Nanobody edits against an unannotated freshwater protein

This site asks a binder to grip a surface that offers little to hold. Much of it is helix lined with alanines, too small to form deep pockets, with a few larger greasy side chains among them. Acids and arginines interrupt the greasy patches, and a neighboring loop adds a histidine, a glutamate, a proline and a leucine. A binder has to cover the greasy parts closely while giving the charged and polar groups suitable partners. The target is an unannotated protein from a freshwater metagenome, and the binder is a nanobody, which makes contact mainly through three loops, CDR1 to CDR3. All structures and binding effects described here were computed; none was measured.

Residues are numbered sequentially along each chain as shown. "The parent" means the best design so far, and each variant was made from it and compared with it.

Target sequence: MLRDDADALDQLAETEFAAHEPLSLEIARLEKLPKAIRTRVLRLAIYAAGAPTGSLGADHITPIEAFITDWSGQGPSDLPGGVRVSRISGRLSLSR

Starting nanobody sequence: QVQLQESGGGLVQPGGSLRLSCAASGSSFVPPIMGWYRQDPGKGRELVALINRRGRTIYAGSVKGRFTISRDNAKNTVYLEMSSLKPEDTAVYYCNAILLTDTEGGLAFWGQGTQVTVSS

Structure prediction before any mutation:
């Protein structure tokens, strides 16, 4: 049962995440998303890669979003739990 | 607080099959994402499969065509049907549930793990 807009946004993000290769997200698709959906997809991917419960704050997500919306060739971003995110060949790659 | 309990692991011969189950308790709502990871001693956890509330799935390439993830939302239970098992599938298999929240933090919950050993 959906009670508010957050549940709808979560469901849209889940559907988008499922359309990608595991832990290798297509930048072109992510670019087109509303920010509310994109950040949810990113959190899903990072937790799926193994980040610890409750470990991600806005200051972790902002650099990852820049790989998509403000790309200038940045190096990999290291996240809690040993998760590393990089942009390679039009994809956002997550590894542990 | 969500608690995850895996079952169904064991020793099987190569080519055999197993079905893993993982029940989520302590939650009044259906987790948006559930899944399975596996881990060899001394290595990091490897994604095996994920499934969302509507049944859409993601598989690691190494298990596509051999493993099937499914879920029963009424029971808050996720399953992994493993067939054509190989020695390299030997690992501790962990159940995982991911909850998105209105706060900036998502929540990831893990089970204790169930051992799968594939050996002749």
């Amino acid at each position: 049962m959906l009670r508010d807009d957050a549940d709808a946004l979560d469901q849209l993000a889940e559907t988008e995440f499922a359309a990608h290769e595991p832990l290798s997200l297509e930048i072109a698709r992510l670019e087109k998303l509303p920010k509310a959906i994109r950040t949810r997809v990113l959190r899903l991917a990072i937790y799926a890669a193994g980040a610890p419960t409750g470990s991600l704050g806005a200051d972790h997500i902002t650099p990852i979003e820049a790989f998509i919306t403000d790309w200038s060739g940045q190096g990999p971003s290291d996240l809690p739990g040993g998760v590393r995110v990089s942009r390679i060949s039009g994809r956002l790659s997550l590894s542990r | 607080q969500v608690q995850l309990q895996e079952s169904g692991g064991g020793l099987v011969q190569p080519g055999g099959s197993l079905r893993l189950s993982c029940a989520a308790s302590g939650s009044s709502f259906v987790p948006p994402i559930m899944g399975w990871y596996r881990q060899d001693p001394g290595k990091g956890r490897e994604l095996v499969a994920l499934i969302n509330r509507r049944g859409r799935t993601i598989y690691a390439g190494s298990v596509k065509g051999r493993f099937t993830i499914s879920r029963d939302n009424a029971k808050n239970t996720v399953y992994l049907e493993m067939s054509s098992l190989k020695p390299e599938d030997t690992a501790v298999y962990y159940c995982n549930a991911i909850l998105l929240t209105d706060t900036e933090g998502g929540l990831a919950f893990w089970g204790q793990g169930t051992q799968v050993t594939v050996s002749s």

In the starting model, binder P32 in CDR1 lay against target E14. In CDR2, R53 formed a salt bridge with E14, L50 lay against A48 and I58 against P22. In CDR3, I98 covered Y47 and A48, L100 sat among D10, R40 and L44, L107 met T53, and the backbone of A108 hydrogen-bonded to T53. The side chain of framework residue Y37 hydrogen-bonded to the backbone of A48.

If R54→K and D102→Y were made, the binder was predicted to bind the target about equally well, so the parent stayed as it was. R54, in CDR2, had no steady partner on the target, and D102, in CDR3, only grazed A6. The model gave no reliable placement for the variant, so new contacts could not be compared. With so little contact at either position, there was probably little to lose.

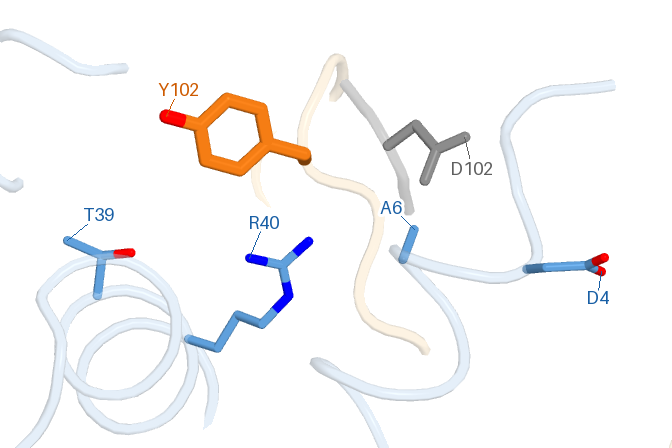
Close-up of D102→Y, with the old side chain in gray, the new one in orange and target residues D4, A6, T39 and R40 in blue. Here and below, any dashes link polar atoms that lie close in one sampled model; the text counts only contacts that most of the models share.

By the model's reckoning, the I58→S plus G106→A variant was a far stronger binder than the parent, and both edits were carried forward. Position 58 is in CDR2, and I58 had lain against P22; S58 touched both P22 and L23. In CDR3, G106 had made only light contact near Y47, T53 and G54, whereas A106 settled against Y47. Elsewhere, I33 reached P22, N52 reached F17, and the side chain of R56 hydrogen-bonded to the backbone of A19. The smaller serine may have let the binder sit closer, but the two edits were not separated.

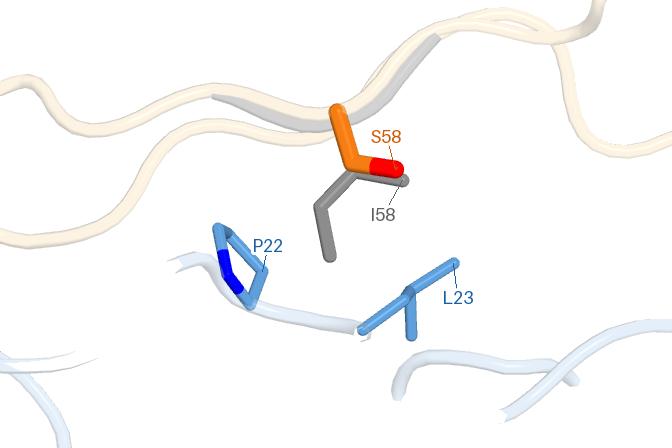
Close-up of I58→S near target residues P22 and L23, with the old binder laid onto the new pose.

Now, when it came to N52→Q plus R54→K, predicted binding to the target got far worse, and the parent was kept. Both positions are in CDR2. N52 had lain against F17 and A18, its side chain hydrogen-bonding to the backbone of A18 and H20, while R54 rested on A18. The variant had no trustworthy pose. Glutamine keeps asparagine's amide but is longer, so size may have been the trouble at 52, though R54→K could have contributed.

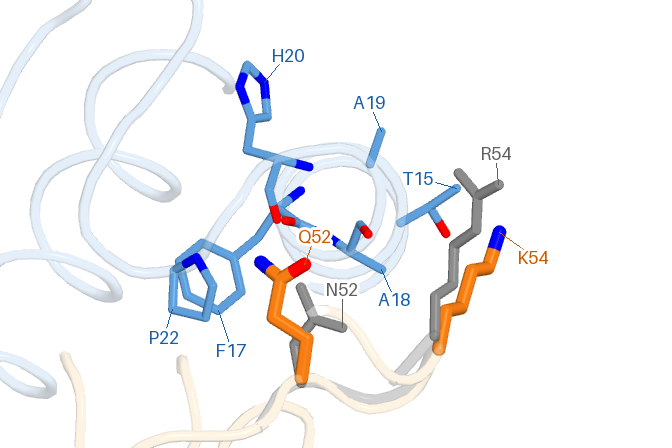
Close-up of N52→Q and R54→K near target residues T15, F17, A18, A19, H20 and P22, with the variant laid onto the earlier pose.

Predicted binding after R54→A and T101→I was stronger, and both edits joined the parent. A54 kept the contact with A18 that R54 had made, and I101, in CDR3, stayed at the edge of D10 as T101 had. R56 gained a side-chain hydrogen bond to the backbone of A18, I98 reached L44, and the backbone of L100 hydrogen-bonded to E14. In exchange, R53 lost its packing against E14 and S58 its contact with P22. One plausible reason is that alanine suits the small, greasy A18 without bringing a charge; the share due to T101→I is unknown.

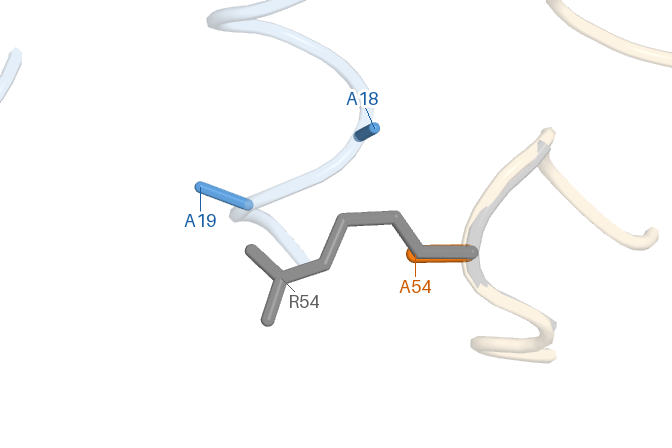
Close-up of R54→A near target residues A18 and A19.

If R56→V and S58→E were made, the binder was predicted to bind the target far worse, so neither was kept. In the parent, R56 hydrogen-bonded through its side chain to the backbone of A18 and A19 and lay along A19, H20 and E21. S58 rested on L23 and hydrogen-bonded to its backbone. No dependable pose emerged for the variant. Valine's side chain cannot form hydrogen bonds, which may explain part of the loss, but S58→E changed a contact residue too.

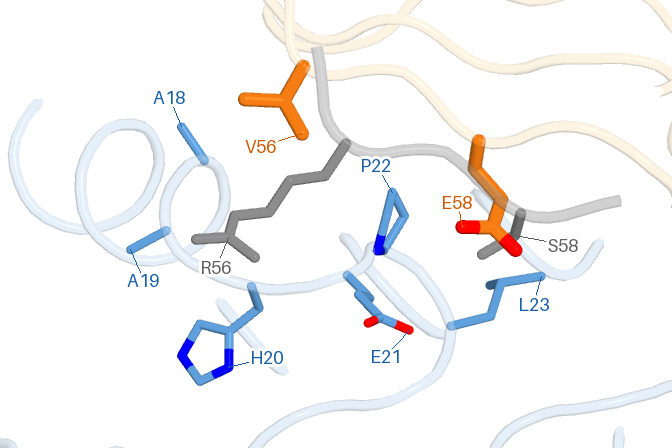
Close-up of R56→V and S58→E near target residues A18, A19, H20, E21, P22 and L23.

By the model's reckoning, the D102→E plus A106→V variant was a far weaker binder than the parent, which stood unchanged. D102 had formed a salt bridge with R3; E102 instead made a backbone hydrogen bond to D10. V106 still lay against Y47, as A106 had. R53 regained packing against E14, but I98 lost L44. Losing the charge pairing with R3 may have hurt, though the larger side chain at 106 could also be involved.

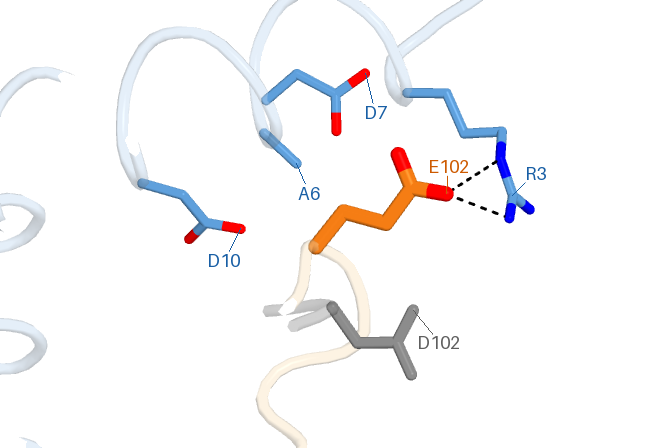
Close-up of D102→E near target residues R3, A6, D7 and D10.

Now, when it came to P32→K plus A106→L, predicted binding to the target got far worse, and the parent remained in place. P32 had packed against E14 and L44, and A106 against Y47. The model could not place this variant confidently. Lysine might have been expected to like E14's negative charge, but it is also long and charged beside greasy L44, a possible reason for the poor result. A106→L may have played a part.

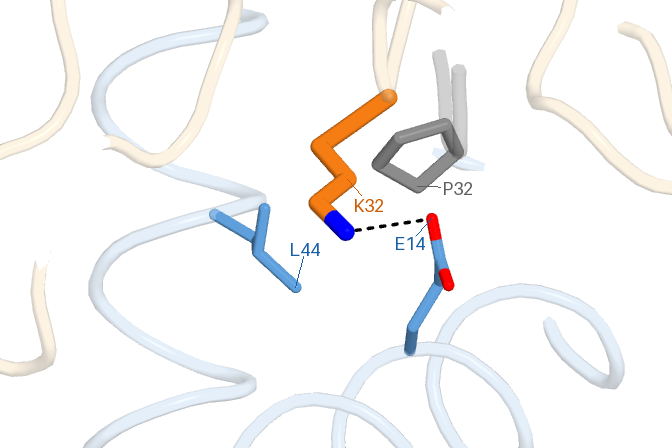
Close-up of P32→K near target residues E14 and L44.

Predicted binding after N52→V and T57→V was far weaker, and neither edit was adopted. N52 had held F17 and A18 with packing and side-chain hydrogen bonds to the backbone of A18 and H20; V52 only grazed E14 and A18. T57, also in CDR2, moved from light contact with P22 to light contact with A18. The whole pose shifted, with I33 leaving P22 and A48 for L44. The likeliest loss was hydrogen bonding at 52, which valine's side chain cannot supply.

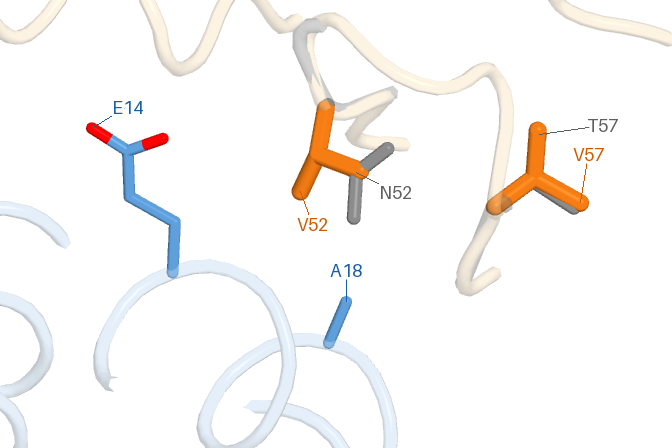
Close-up of N52→V and T57→V near target residues E14 and A18, with the old binder laid onto the new pose.

If I33→V and A108→S were made, the binder was predicted to bind the target better, and both edits were carried forward. I33, in CDR1, had touched F17, P22 and A48; V33 touched F17, L44 and A48. S108, in CDR3, packed firmly against T53, where A108 had made only light contact, and S58 regained P22. The small, polar serine may have suited T53, but the gain cannot be divided between the two edits.

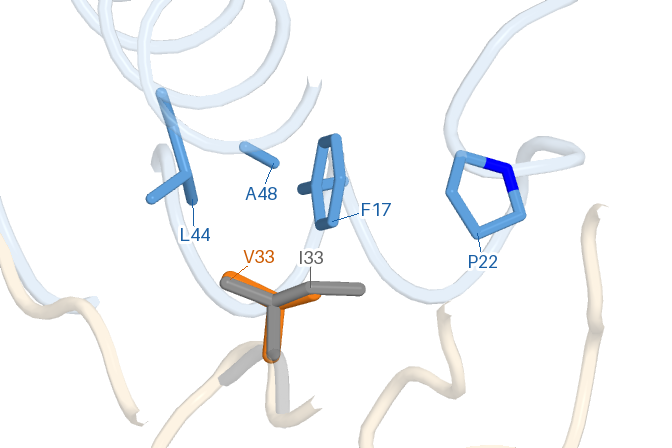
Close-up of I33→V near target residues F17, P22, L44 and A48.

By the model's reckoning, the V33→L plus S58→E variant was a far weaker binder than the parent, which was retained. V33 had covered F17, L44 and A48, while S58 touched P22 and L23 and hydrogen-bonded to the backbone of L23. The variant had no reliable pose to compare. A charged glutamate beside P22 and L23 was probably unwelcome, although V33→L changed a contact residue as well.

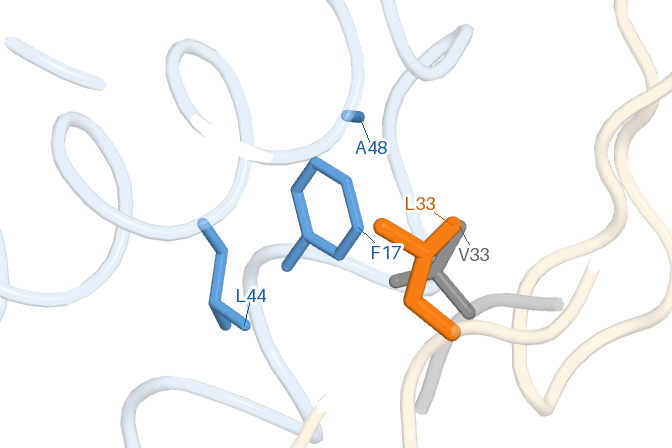
Close-up of V33→L near target residues F17, L44 and A48.

Now, when it came to P32→A plus A106→W, predicted binding to the target got far worse, so both were dropped. A32 kept E14 but lost L44. W106 left Y47, packed against D10, E14 and L44, and hydrogen-bonded through its side chain to the backbone of D10. V33 and I98 both lost L44, and S58 lost P22. Tryptophan's bulk may have displaced these neighbors, so its own new contacts did not make up the difference.

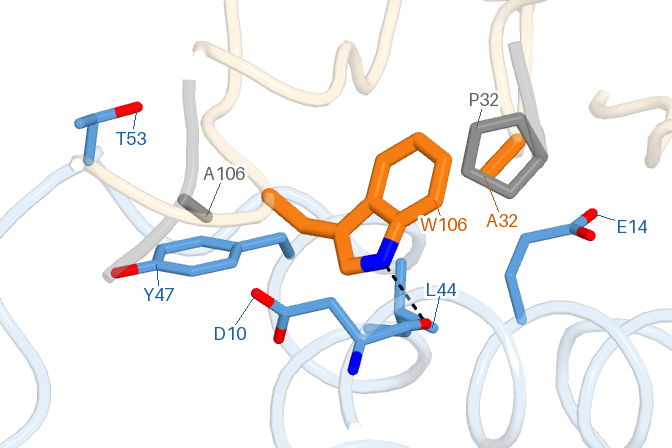
Close-up of A106→W and P32→A near target residues D10, E14, L44, Y47 and T53.

Predicted binding after P32→A and R56→I was far weaker, and the parent stayed. Here A32 kept both E14 and L44. I56 still lay against A19, H20 and E21, but the hydrogen bonds from R56 to the backbone of A18 and A19 were gone, as was the one from S58 to the backbone of L23. A new salt bridge between binder E104 and target R43 did not compensate. Isoleucine can replace arginine's packing but not its hydrogen bonding, a likely part of the loss.

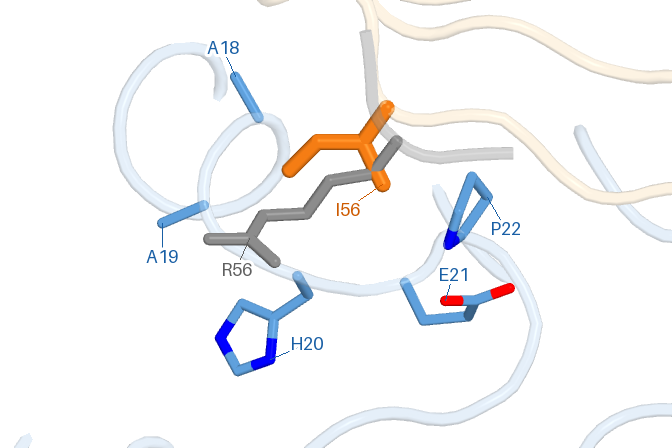
Close-up of R56→I near target residues A18, A19, H20, E21 and P22.

If R56→Y and L99→F were made, the binder was predicted to bind the target worse, and the parent was kept. Y56 packed against A18, A19, H20 and E21, but without the hydrogen bonds R56 had made to the backbone of A18 and A19. In CDR3, F99 brushed E14 just as L99 had. The missing hydrogen bonds are the clearest candidate for the loss, since the contact at 99 hardly changed.

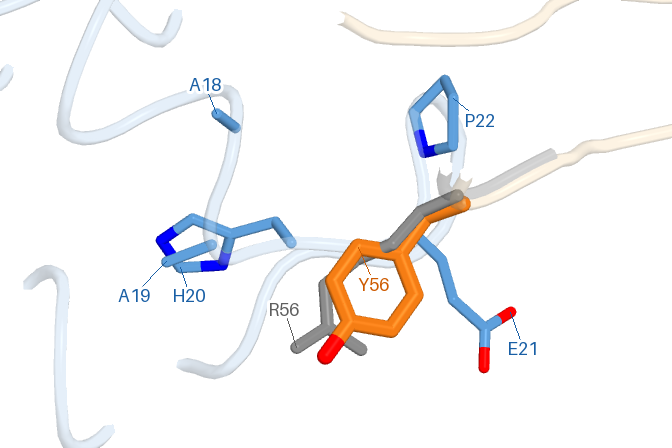
Close-up of R56→Y near target residues A18, A19, H20, E21 and P22.

By the model's reckoning, the P32→A plus D102→P variant was a far weaker binder than the parent, so neither edit went forward. A32 kept E14 but not L44. D102 had lightly touched D10 and R40; P102 lightly touched D7. T103 gained R3 and a backbone hydrogen bond to D7, yet V33 and I98 lost L44, and S58 lost P22. Alanine is smaller than proline and may have covered L44 less well, but D102→P could equally have disturbed the loop.

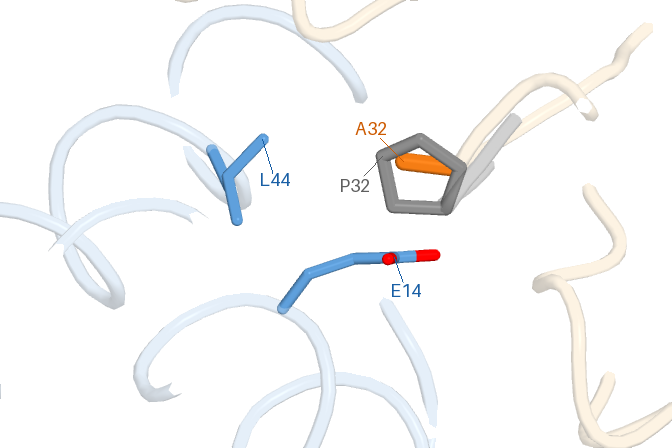
Close-up of P32→A near target residues E14 and L44.

Now, when it came to R53→N plus R56→V, predicted binding to the target got far worse, and the parent held its place. R53's salt bridge with E14 was reduced to light contact from N53 with E14 and A18. V56 kept only E21 and made none of R56's hydrogen bonds. V33 also lost L44, and S58 lost L23. Neutral asparagine cannot pair with E14's charge, which probably added to the damage from position 56.

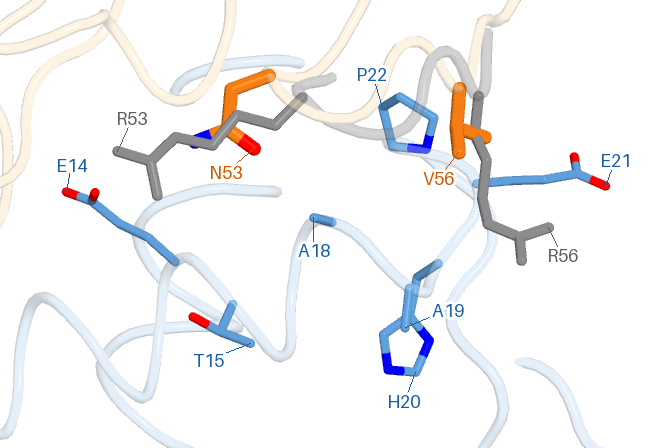
Close-up of R56→V and R53→N near target residues E14, T15, A18, A19, H20, E21 and P22.

Predicted binding after L50→V and A54→L was weaker, and the parent was left unaltered. V50, in CDR2, kept P22 and L23 but lost A48. L54 stayed on A18, as A54 had. R56 lost its hydrogen bond to the backbone of A18, and I98 lost L44 and A48. The shorter valine may have left A48 less well covered, though the larger leucine at 54 may also have upset its neighbors.

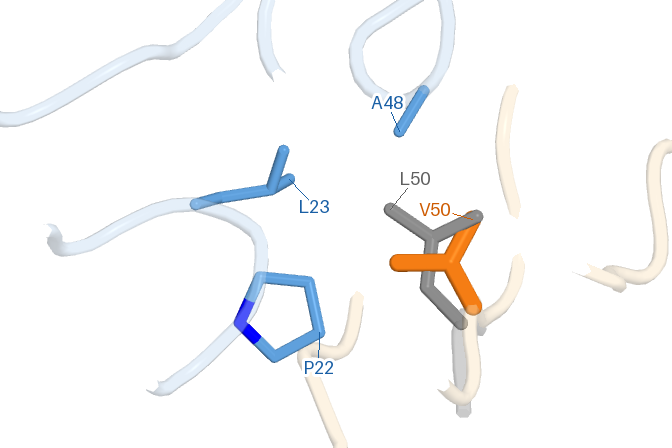
Close-up of L50→V near target residues P22, L23 and A48.

If R53→T and R56→L were made, the binder was predicted to bind the target worse, so both arginines were kept. T53 only skimmed A18 and gave up the salt bridge with E14. L56 still packed against H20 and E21 but lost A19 and the hydrogen bonds to the backbone of A18 and A19. L100 lost its contacts with E14. Removing two positive charges beside an acidic patch probably cost binding, though the two positions cannot be weighed separately.

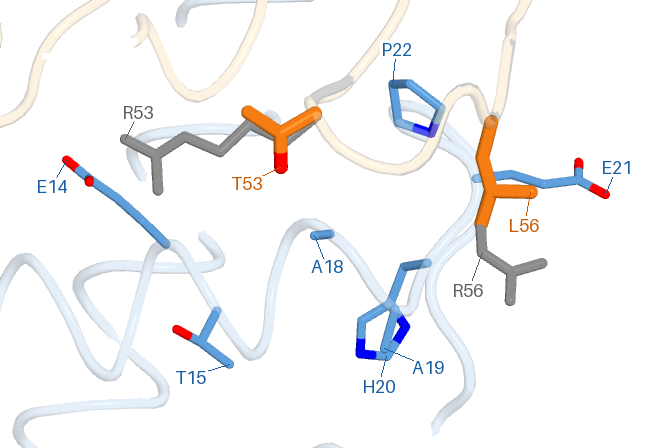
Close-up of R56→L and R53→T near target residues E14, T15, A18, A19, H20, E21 and P22.

By the model's reckoning, the N52→F plus I101→H variant was a weaker binder than the parent, which was not replaced. F52 still covered F17 and A18 but lost the side-chain hydrogen bonds to the backbone of F17, A18 and H20. H101 had no steady contact, where I101 had brushed D10. P32 and V33 lost L44. Phenylalanine offers greasy surface but no side-chain hydrogen bond, a likely reason for the drop.

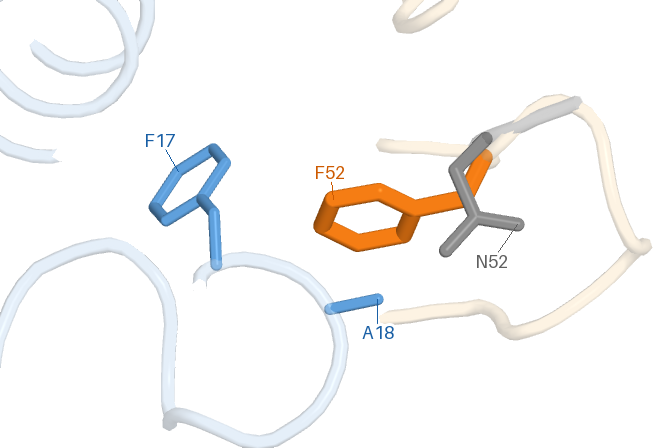
Close-up of N52→F near target residues F17 and A18, with the old binder laid onto the new pose.

Now, when it came to P32→L plus I98→G, predicted binding to the target got far worse, and the parent again stood. P32 had packed against E14 and L44, and I98, in CDR3, against L44, Y47 and A48. No confident placement was found for the variant. Glycine has no side chain with which to cover that greasy patch, a probable cause, but P32→L may have contributed.

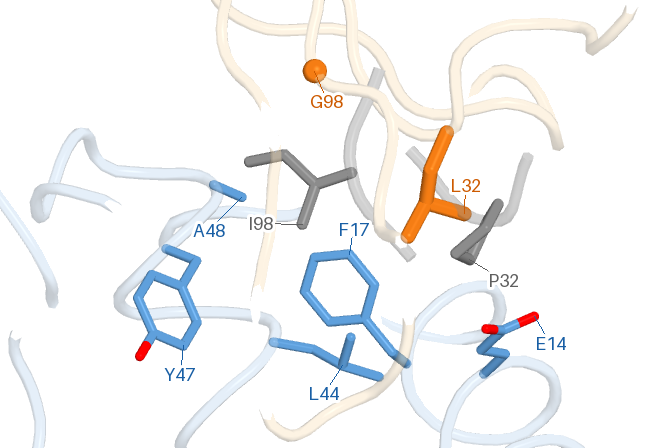
Close-up of P32→L and I98→G near target residues E14, F17, L44, Y47 and A48.

The best design overall was therefore the parent formed by I33→V and A108→S, which also carried I58→S, G106→A, R54→A and T101→I. It was predicted to bind far better than the starting nanobody, with a confidently modeled interface.

Final nanobody sequence: QVQLQESGGGLVQPGGSLRLSCAASGSSFVPPVMGWYRQDPGKGRELVALINRAGRTSYAGSVKGRFTISRDNAKNTVYLEMSSLKPEDTAVYYCNAILLIDTEGALSFWGQGTQVTVSS

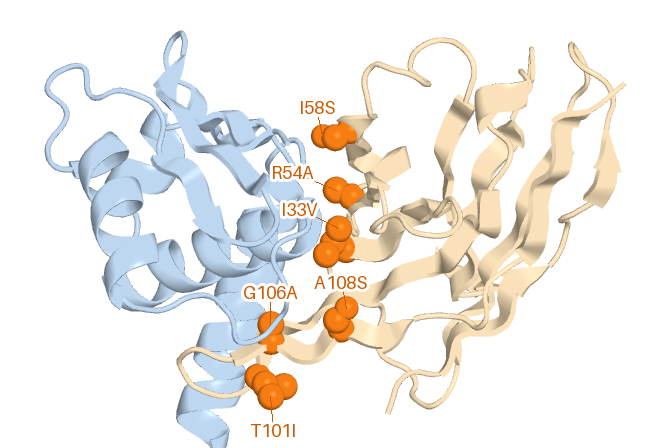
The whole final complex, with the target in pale blue, the binder in pale orange and the side chains that differ from the start as orange spheres.

What this target wants, as far as the predictions go, is a close greasy fit held in place by a few well-chosen polar groups. Every variant combined two edits, so each lesson about a single position remains tentative.

The polar anchors were in CDR2. The predictions favored arginine at 56, where it hydrogen-bonded to the backbone of A18 and A19; valine, isoleucine, leucine and tyrosine all appeared in weaker variants. They favored asparagine at 52, in reach of F17, A18 and H20, over glutamine, valine and phenylalanine. Arginine at 53 offered a positive charge to E14, and neutral replacements came with losses, always alongside a change at 56. Serine at 58 suited P22 and L23, while both variants with glutamate there fared far worse.

The greasy contacts called for fitted sizes. Proline at 32 faced E14 and L44, and alanine, lysine and leucine all came with large losses. Valine at 33, leucine at 50 and isoleucine at 98 covered the patch around L44 and A48, with 98 also meeting Y47. Small alanines served at 54, against A18, and at 106, against Y47; the larger side chains tried at 106 all appeared in far weaker variants. Serine at 108 met T53.

The predictions advise against trading the hydrogen-bonding side chains at 52 and 56 for purely greasy ones, placing a negative charge at 58, or adding bulk at 106. Position 102 is less clear: tyrosine was tolerated in the starting design, whereas glutamate and proline came with large losses later, each beside another edit.